# Nanobody replacements against an archaeal phosphoribosyltransferase domain-containing protein

The target was a phosphoribosyltransferase domain-containing protein from a Candidatus Pacearchaeota archaeon.

Target sequence: MDFPEEFIRRGQFKLHSGDLSNKLYDVNSMLTNEQWFDFIKVGIPLGDYTYVGIATAGAIIASHFKPYAMVKDKELKGEVLGRYVLIDDVCTTERSLRDAIKIIGRLPEHIFVVVDRRTSKDLGINALFEV

Starting nanobody, numbered sequentially along the chain: QVQLVESGGGLVQAGASLRLSCAASGSINDDNILAMGWYRQAPGKQRELVAAILVKPGRTNYADSVKGRFTISRDRAKNMVYLQMNSLKPEDTAVYYCNFFFYIGKKPEESWGQGTQVTVSS

Co-folded model of the target and the binder:
């Protein structure tokens, strides 16, 4: 199954990376649907981890797992205890992930994203959708 | 509509093995299955994911407490999902539920089995 068309926003967009794109994958809207959110949670690596989400959608997902922390505005909110899982919504480049890892100061045990749209794949990422 | 029926539960001693089976019947379109999994619920606790197959990426996800002991698998032709449970411990005691996520229309839908009891005595 491909990423659901109803959450693809088409137009001309400047991504957080600065790149231009004719598509946005609207994971934030997807998370407002209980059934899609329940499915996304099935993909989250389970274990004795701190779940760290990158704001906004990554943090919403991570907040459903305990213990929880968030990276927002280049700041860590909460504590990262022991091993951790890093969660984001869409990965185009790895910049947001690498910035979060630098802020936390150590590598995550797992990385999860909802949508992987990378052209260069240096980090190991668990993804629900590859586009 | 899809119906799920679990079997294979029982009472065993610690260290034993069990194999749970989940038979899916009804209108099944394999192209629309998103995930298949096993959940468990012990008395007084919330239902938790034990193991899942994410169909499109072909990835499995296991709860940390069962890694190395439990194996989820499927038989696509028979519409069966299995949970092989080895080295059972008393803390594995729970009702085990089979679950399918599948996409019909515009959002995922879930189907749940009725559950099968697994009891592990010390």
């Amino acid at each position: 199954m491909d990423f659901p068309e109803e959450f693809i926003r088409r137009g001309q967009f400047k991504l957080h990376s600065g790149d231009l794109s004719n598509k946005l994958y609207d994971v934030n809207s997807m998370l407002t649907n209980e059934q899609w959110f329940d499915f996304i949670k099935v993909g989250i690596p389970l274990g004795d981890y701190t779940y760290v989400g990158i704001a906004t959608a990554g943090a919403i997902i991570a907040s459903h797992f305990k213990p929880y922390a968030m990276v927002k505005d280049k700041e860590l909110k909460g504590e990262v205890l022991g091993r951790y899982v890093l969660i984001d919504d869409v990965c185009t480049t790895e910049r947001s992930l690498r910035d979060a890892i630098k802020i936390i100061g150590r590598l995550p045990e797992h990385i999860f994203v909802v949508v992987d749209r990378r052209t260069s794949k240096d980090l190991g990422i668990n993804a629900l959708f590859e586009v | 509509q899809v119906q799920l029926v679990e079997s294979g539960g029982g009472l065993v001693q610690a260290g034993a093995s069990l194999r749970l089976s989940c038979a899916a019947s009804g209108s099944i379109n394999d192209d629309n299955i998103l995930a298949m999994g096993w959940y468990r619920q012990a008395p007084g606790k919330q239902r938790e994911l034990v193991a899942a197959i994410l169909v499109k990426p072909g990835r499995t996800n296991y709860a940390d407490s069962v890694k190395g002991r439990f194996t989820i698998s499927r038989d696509r032709a028979k519409n069966m999902v299995y949970l092989q449970m080895n080295s059972l411990k008393p803390e594995d005691t729970a009702v085990y539920y089979c679950n399918f996520f599948f996409y019909i229309g515009k959002k995922p839908e879930e189907s749940w089995g009725q559950g099968t009891q697994v009891t592990v005595s010390s």

All structures and binding outcomes here were computed, and none were measured.

## CDR2 and CDR3 along the target's Q35–L46 stretch

In terms of predicted binding, A52→I in CDR2 was a step backward from the starting sequence. Alanine only grazed the target's V42. Isoleucine packed against it, but the binder's A35 lost contact with target F39, so the added bulk may have disturbed neighbouring packing.

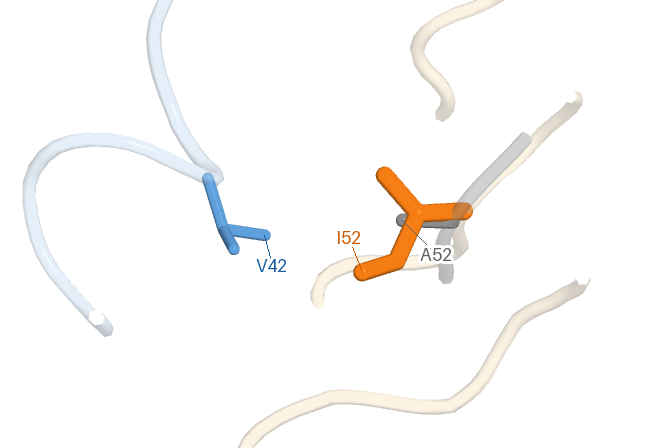
A52→I beside target V42, with the old side chain in gray, the new one in orange and target residues in blue. In every panel, a dashed line is a polar contact in that particular model; only those that persist from model to model count as bonds in the text.

The model said P108→L in CDR3 strengthened the interface. Both residues lay against the target's Q35 and W36, but flexible, hydrophobic leucine plausibly fitted the tryptophan better. Binder L34 also reached W36, and binder R59 and N61 gained hydrogen bonds to the target backbone at G43 and L46, respectively, although a salt bridge and a hydrogen bond disappeared elsewhere. This design became the parent sequence.

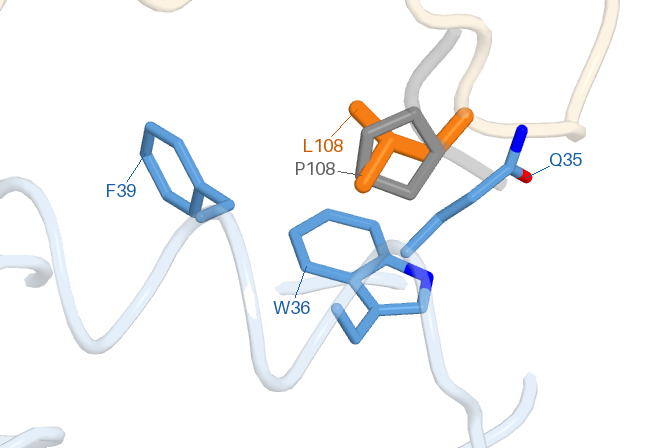
P108→L with target Q35, W36 and F39.

Carrying N61→W in CDR2, the binder was expected to attach far less firmly. Asparagine had hydrogen-bonded to the target backbone at V42, I44 and L46. Tryptophan gave up those bonds and rested on the target's G43 and N126 instead. Exposed backbone probably suited a compact amide much better than a large ring.

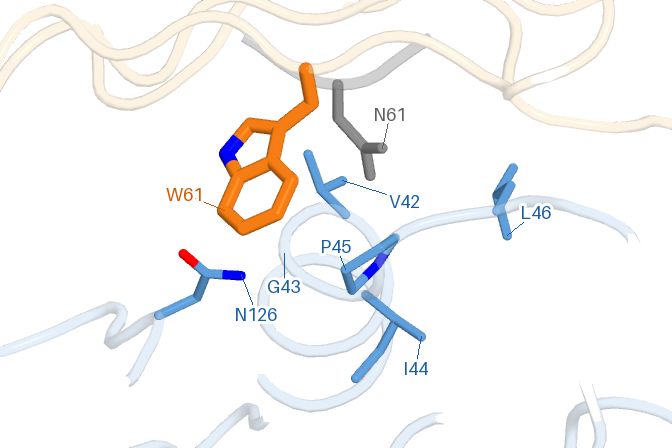
N61→W with target V42 through L46 and N126.

Y103→H in CDR3 made for an essentially unchanged binder in the prediction. Tyrosine had touched the target's M1 and W36, while histidine kept only M1, and binder L34 lost W36 too. A smaller ring apparently sufficed, but with no gain, tyrosine stayed.

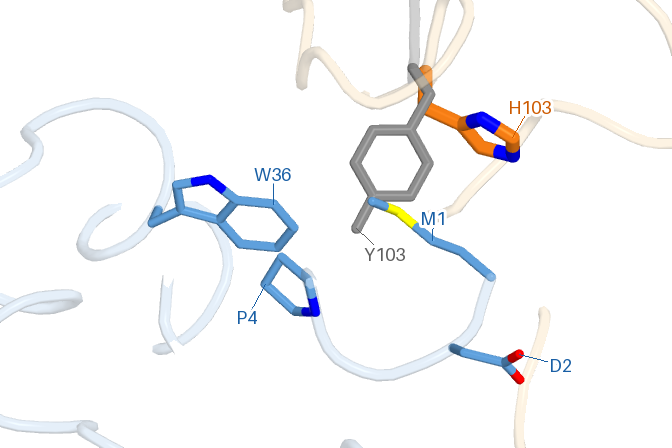
Y103→H with target M1, D2, P4 and W36.

## Around target F39 and G43

For predicted binding, A35→S in CDR1 was an improvement over the parent sequence. Serine sat against the target's F39 just as alanine had, and no new hydrogen bond to the target appeared, so the contacts did not explain the gain. The parent sequence now carried S35 and L108.

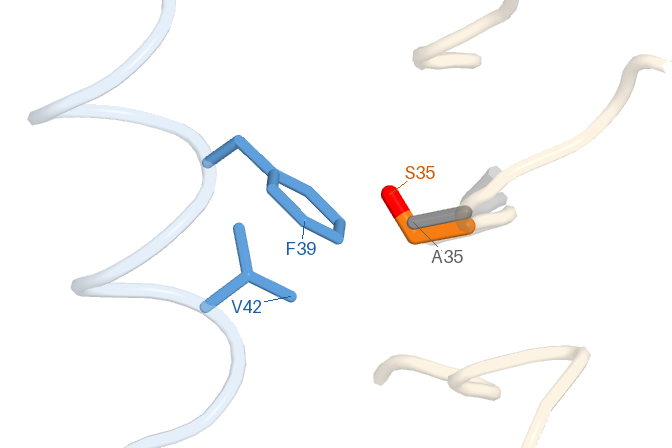
A35→S with target F39 and V42.

According to the model, R59→F in CDR2 left the interface about as strong as before. Arginine had hydrogen-bonded to the backbone of target G43 and leaned on N126, whereas phenylalanine simply lay against G43. Neither the charge nor that bond seemed essential. R59 was retained.

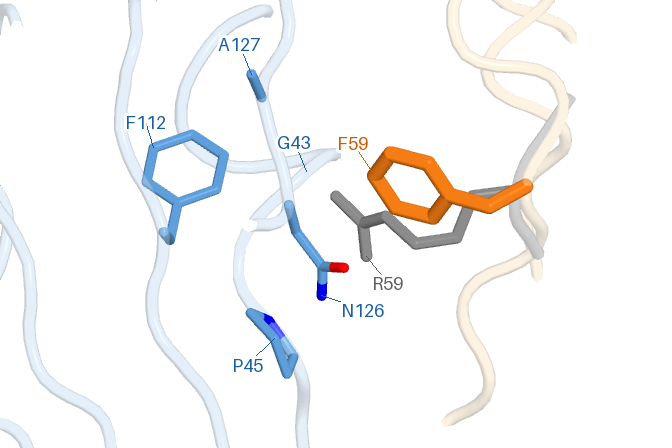
R59→F with target G43, P45, F112, N126 and A127.

With I33→V in CDR1, the binder was expected to hold on about as firmly. Both side chains only brushed the target's M1, so removing one carbon probably had little to disrupt. The replacement was not kept.

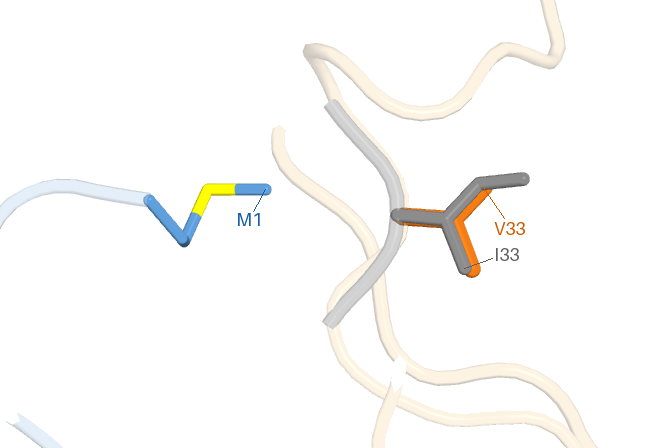
I33→V beside target M1.

## Target D38 and the V42–L128 surface

Against the target, E110→K in CDR3 made for a predicted binder of about the same quality. Glutamate had sat near the like-charged target D38. Lysine formed a salt bridge with it and touched Q35 as well. Water can screen surface charges, which might explain why the better pairing earned nothing. E110 stayed.

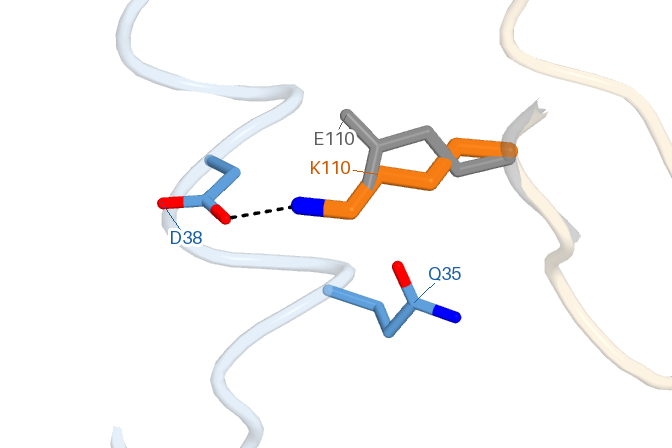
E110→K with target Q35 and D38.

In computed binding, L54→I in CDR2 was neither a gain nor a loss. Leucine had contacted the target's F39, G43 and L128, and isoleucine traded F39 for V42. This hydrophobic patch seemed to accept either isomer, and the parent sequence kept leucine.

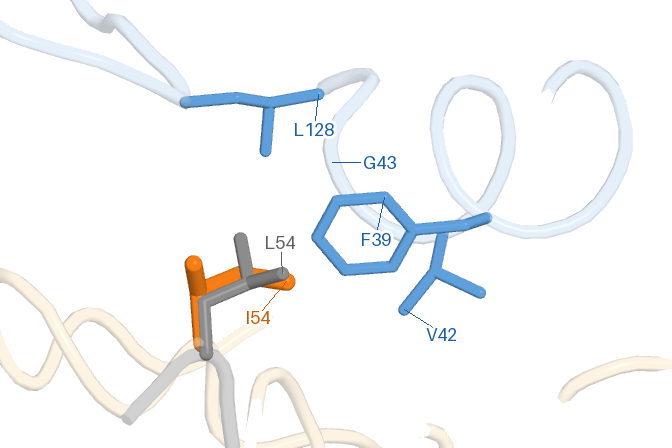
L54→I with target F39, V42, G43 and L128.

The model said L54→F weakened the interface. Phenylalanine kept all of leucine's partners and added target V42, but the binder's R59 and N61 lost their hydrogen bonds to the target backbone at G43 and L46. The larger ring may have pushed CDR2 out of position.

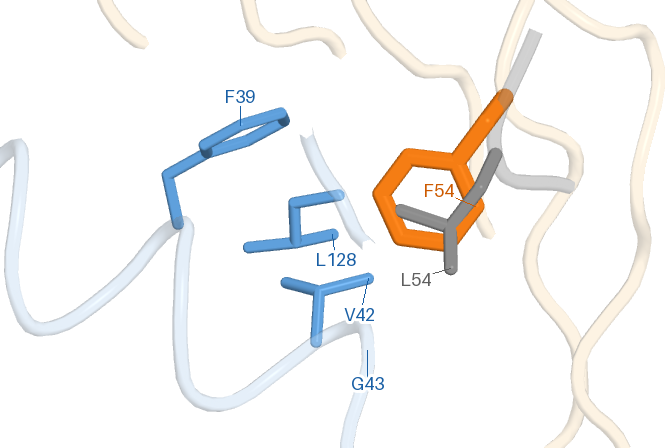
L54→F with target F39, V42, G43 and L128.

## The target's N-terminus and the surface around F39 and G43

Carrying Y103→K, the binder was predicted to attach less firmly. In this parent sequence, tyrosine packed against the target's M1 and W36 and hydrogen-bonded to the D2 backbone. Lysine kept W36 and formed a salt bridge with target E6, but lost M1 and D2, while binder N61 let go of target L46. Since histidine had been tolerated, a ring against M1 may have mattered more than a charge pair.

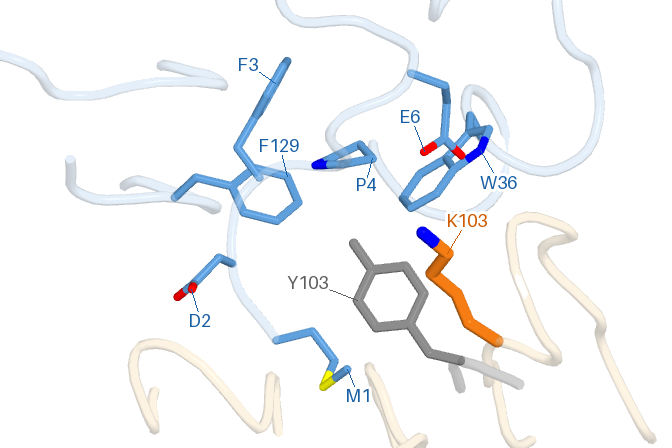
Y103→K with target M1 through P4, E6, W36 and F129.

S35→N made for a worse binder in the model. Asparagine still touched the target's F39, but binder L54 lost its contacts with target F39 and L128. A somewhat longer polar side chain probably crowded this spot.

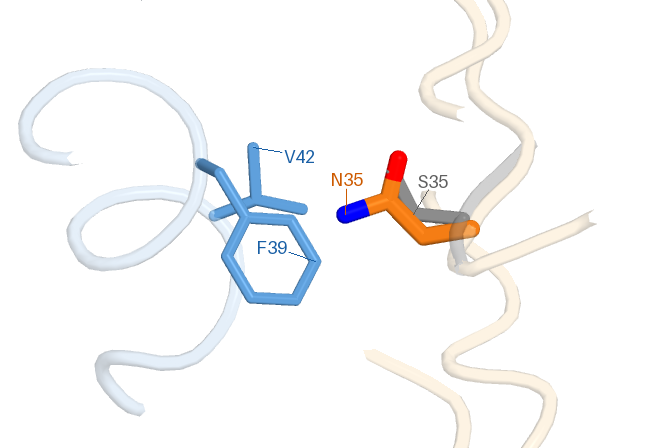
S35→N with target F39 and V42.

In terms of predicted binding, R59→L was about level with the parent sequence. Leucine kept the contact with target N126 and dropped the hydrogen bond to G43. Together with the phenylalanine trial, this suggested a permissive position. Arginine again stayed.

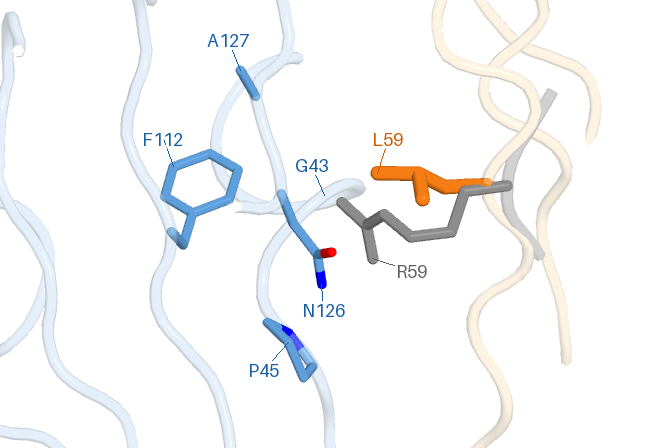
R59→L with target G43, P45, F112, N126 and A127.

## The target's W36 and F39 face

The model said L108→D greatly weakened the interface. Aspartate stayed against the target's W36 but lost Q35. Binder F101 exchanged target D38 for W36, and binder N61 lost its hold on target L46. A short, charged side chain was probably a poor substitute for leucine on the tryptophan ring, and new contacts from binder Y103 did not compensate.

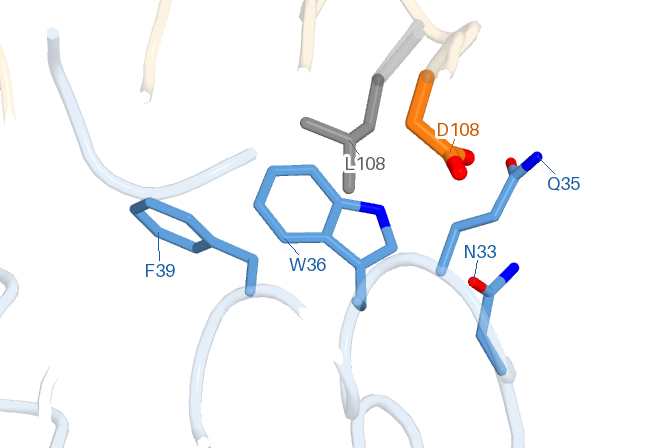
L108→D with target N33, Q35, W36 and F39.

With S35→F, the binder was expected to attach far less firmly. Phenylalanine reached target V42 as well as F39, but binder N61 lost its hydrogen bonds to the target backbone at V42 and L46. Alongside the asparagine result, this pointed to a space with room for only a small residue.

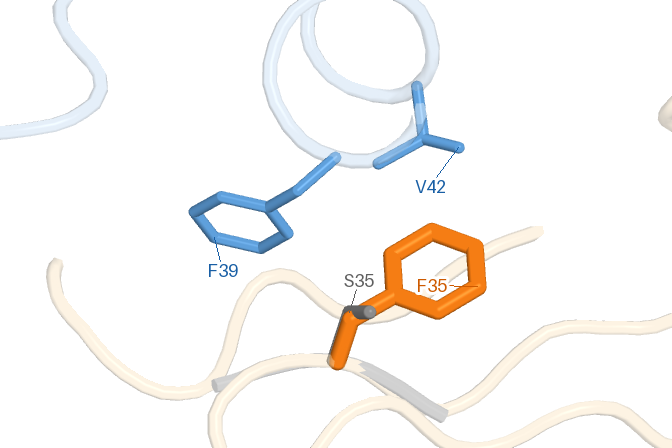
S35→F with target F39 and V42.

Against the target, L34→I in CDR1 made for a much worse predicted binder. Leucine had spanned the target's M1, W36 and F39. Isoleucine missed W36, and binder L54 slipped off target G43. Branching nearer the backbone may have spoiled the fit, although the W36 contact alone was an incomplete explanation, since it had vanished harmlessly in the Y103→H trial.

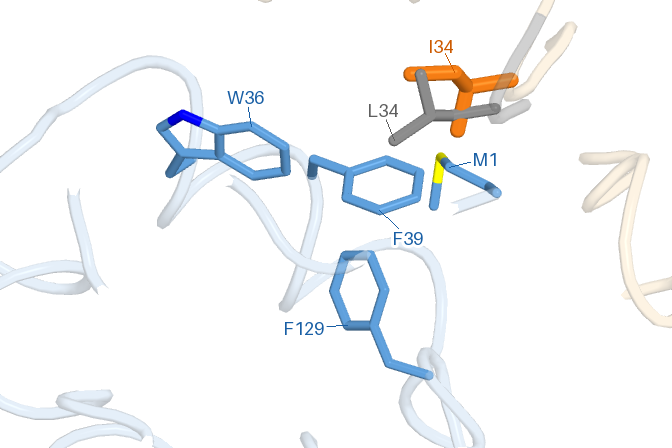
L34→I with target M1, W36, F39 and F129.

For computed binding, L108→P was a large step backward from the parent sequence. The restored proline still touched the target's Q35 and W36, but binder S35 lost target F39 and binder N61 lost target L46. This mirrored the earlier P108→L trial and suggested that leucine helped seat the wider interface.

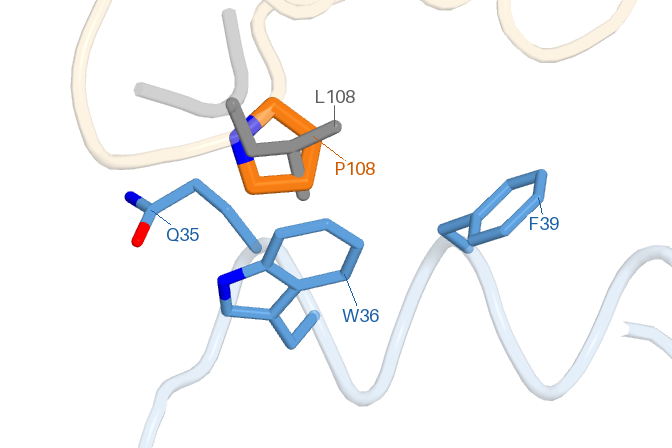
L108→P with target Q35, W36 and F39.

## What the predictions favored at this interface

The best design overall carried P108→L and A35→S. It was predicted to bind far better than the starting nanobody, with a confidently modelled interface.

Final sequence: QVQLVESGGGLVQAGASLRLSCAASGSINDDNILSMGWYRQAPGKQRELVAAILVKPGRTNYADSVKGRFTISRDRAKNMVYLQMNSLKPEDTAVYYCNFFFYIGKKLEESWGQGTQVTVSS

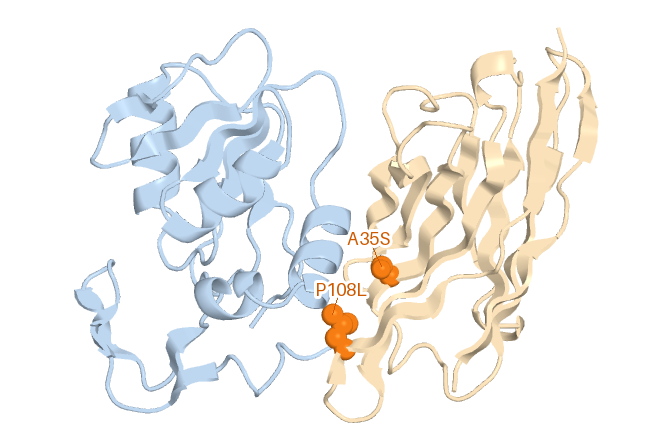
The final complex, with the target in pale blue, the binder in pale orange and the side chains that differ from the start as orange spheres.

The predictions favored close hydrophobic packing on the target's M1, W36 and F39, with leucine at binder positions 34 and 108 and a ring, tyrosine or histidine, at 103. Binder F101 also covered target D38, F39 and V42, but was never varied. Binder position 35 needed a small side chain, with serine the best tried, and position 54 suited leucine or isoleucine against target G43 and L128.

The main polar anchor appeared to be binder N61, hydrogen-bonded to the target backbone at V42, I44 and L46. Its bond to L46 disappeared in several of the weaker models, even after replacements far away, though that did not establish a cause. Binder positions 33, 59 and 110 tolerated what was tried without any predicted gain.

The predictions argued against extra bulk at binder positions 35, 52, 54 and 61, isoleucine at 34, lysine at 103, and proline or aspartate at 108. An added contact or salt bridge was not enough on its own, and the favored side chains were generally those that fitted without displacing their neighbours.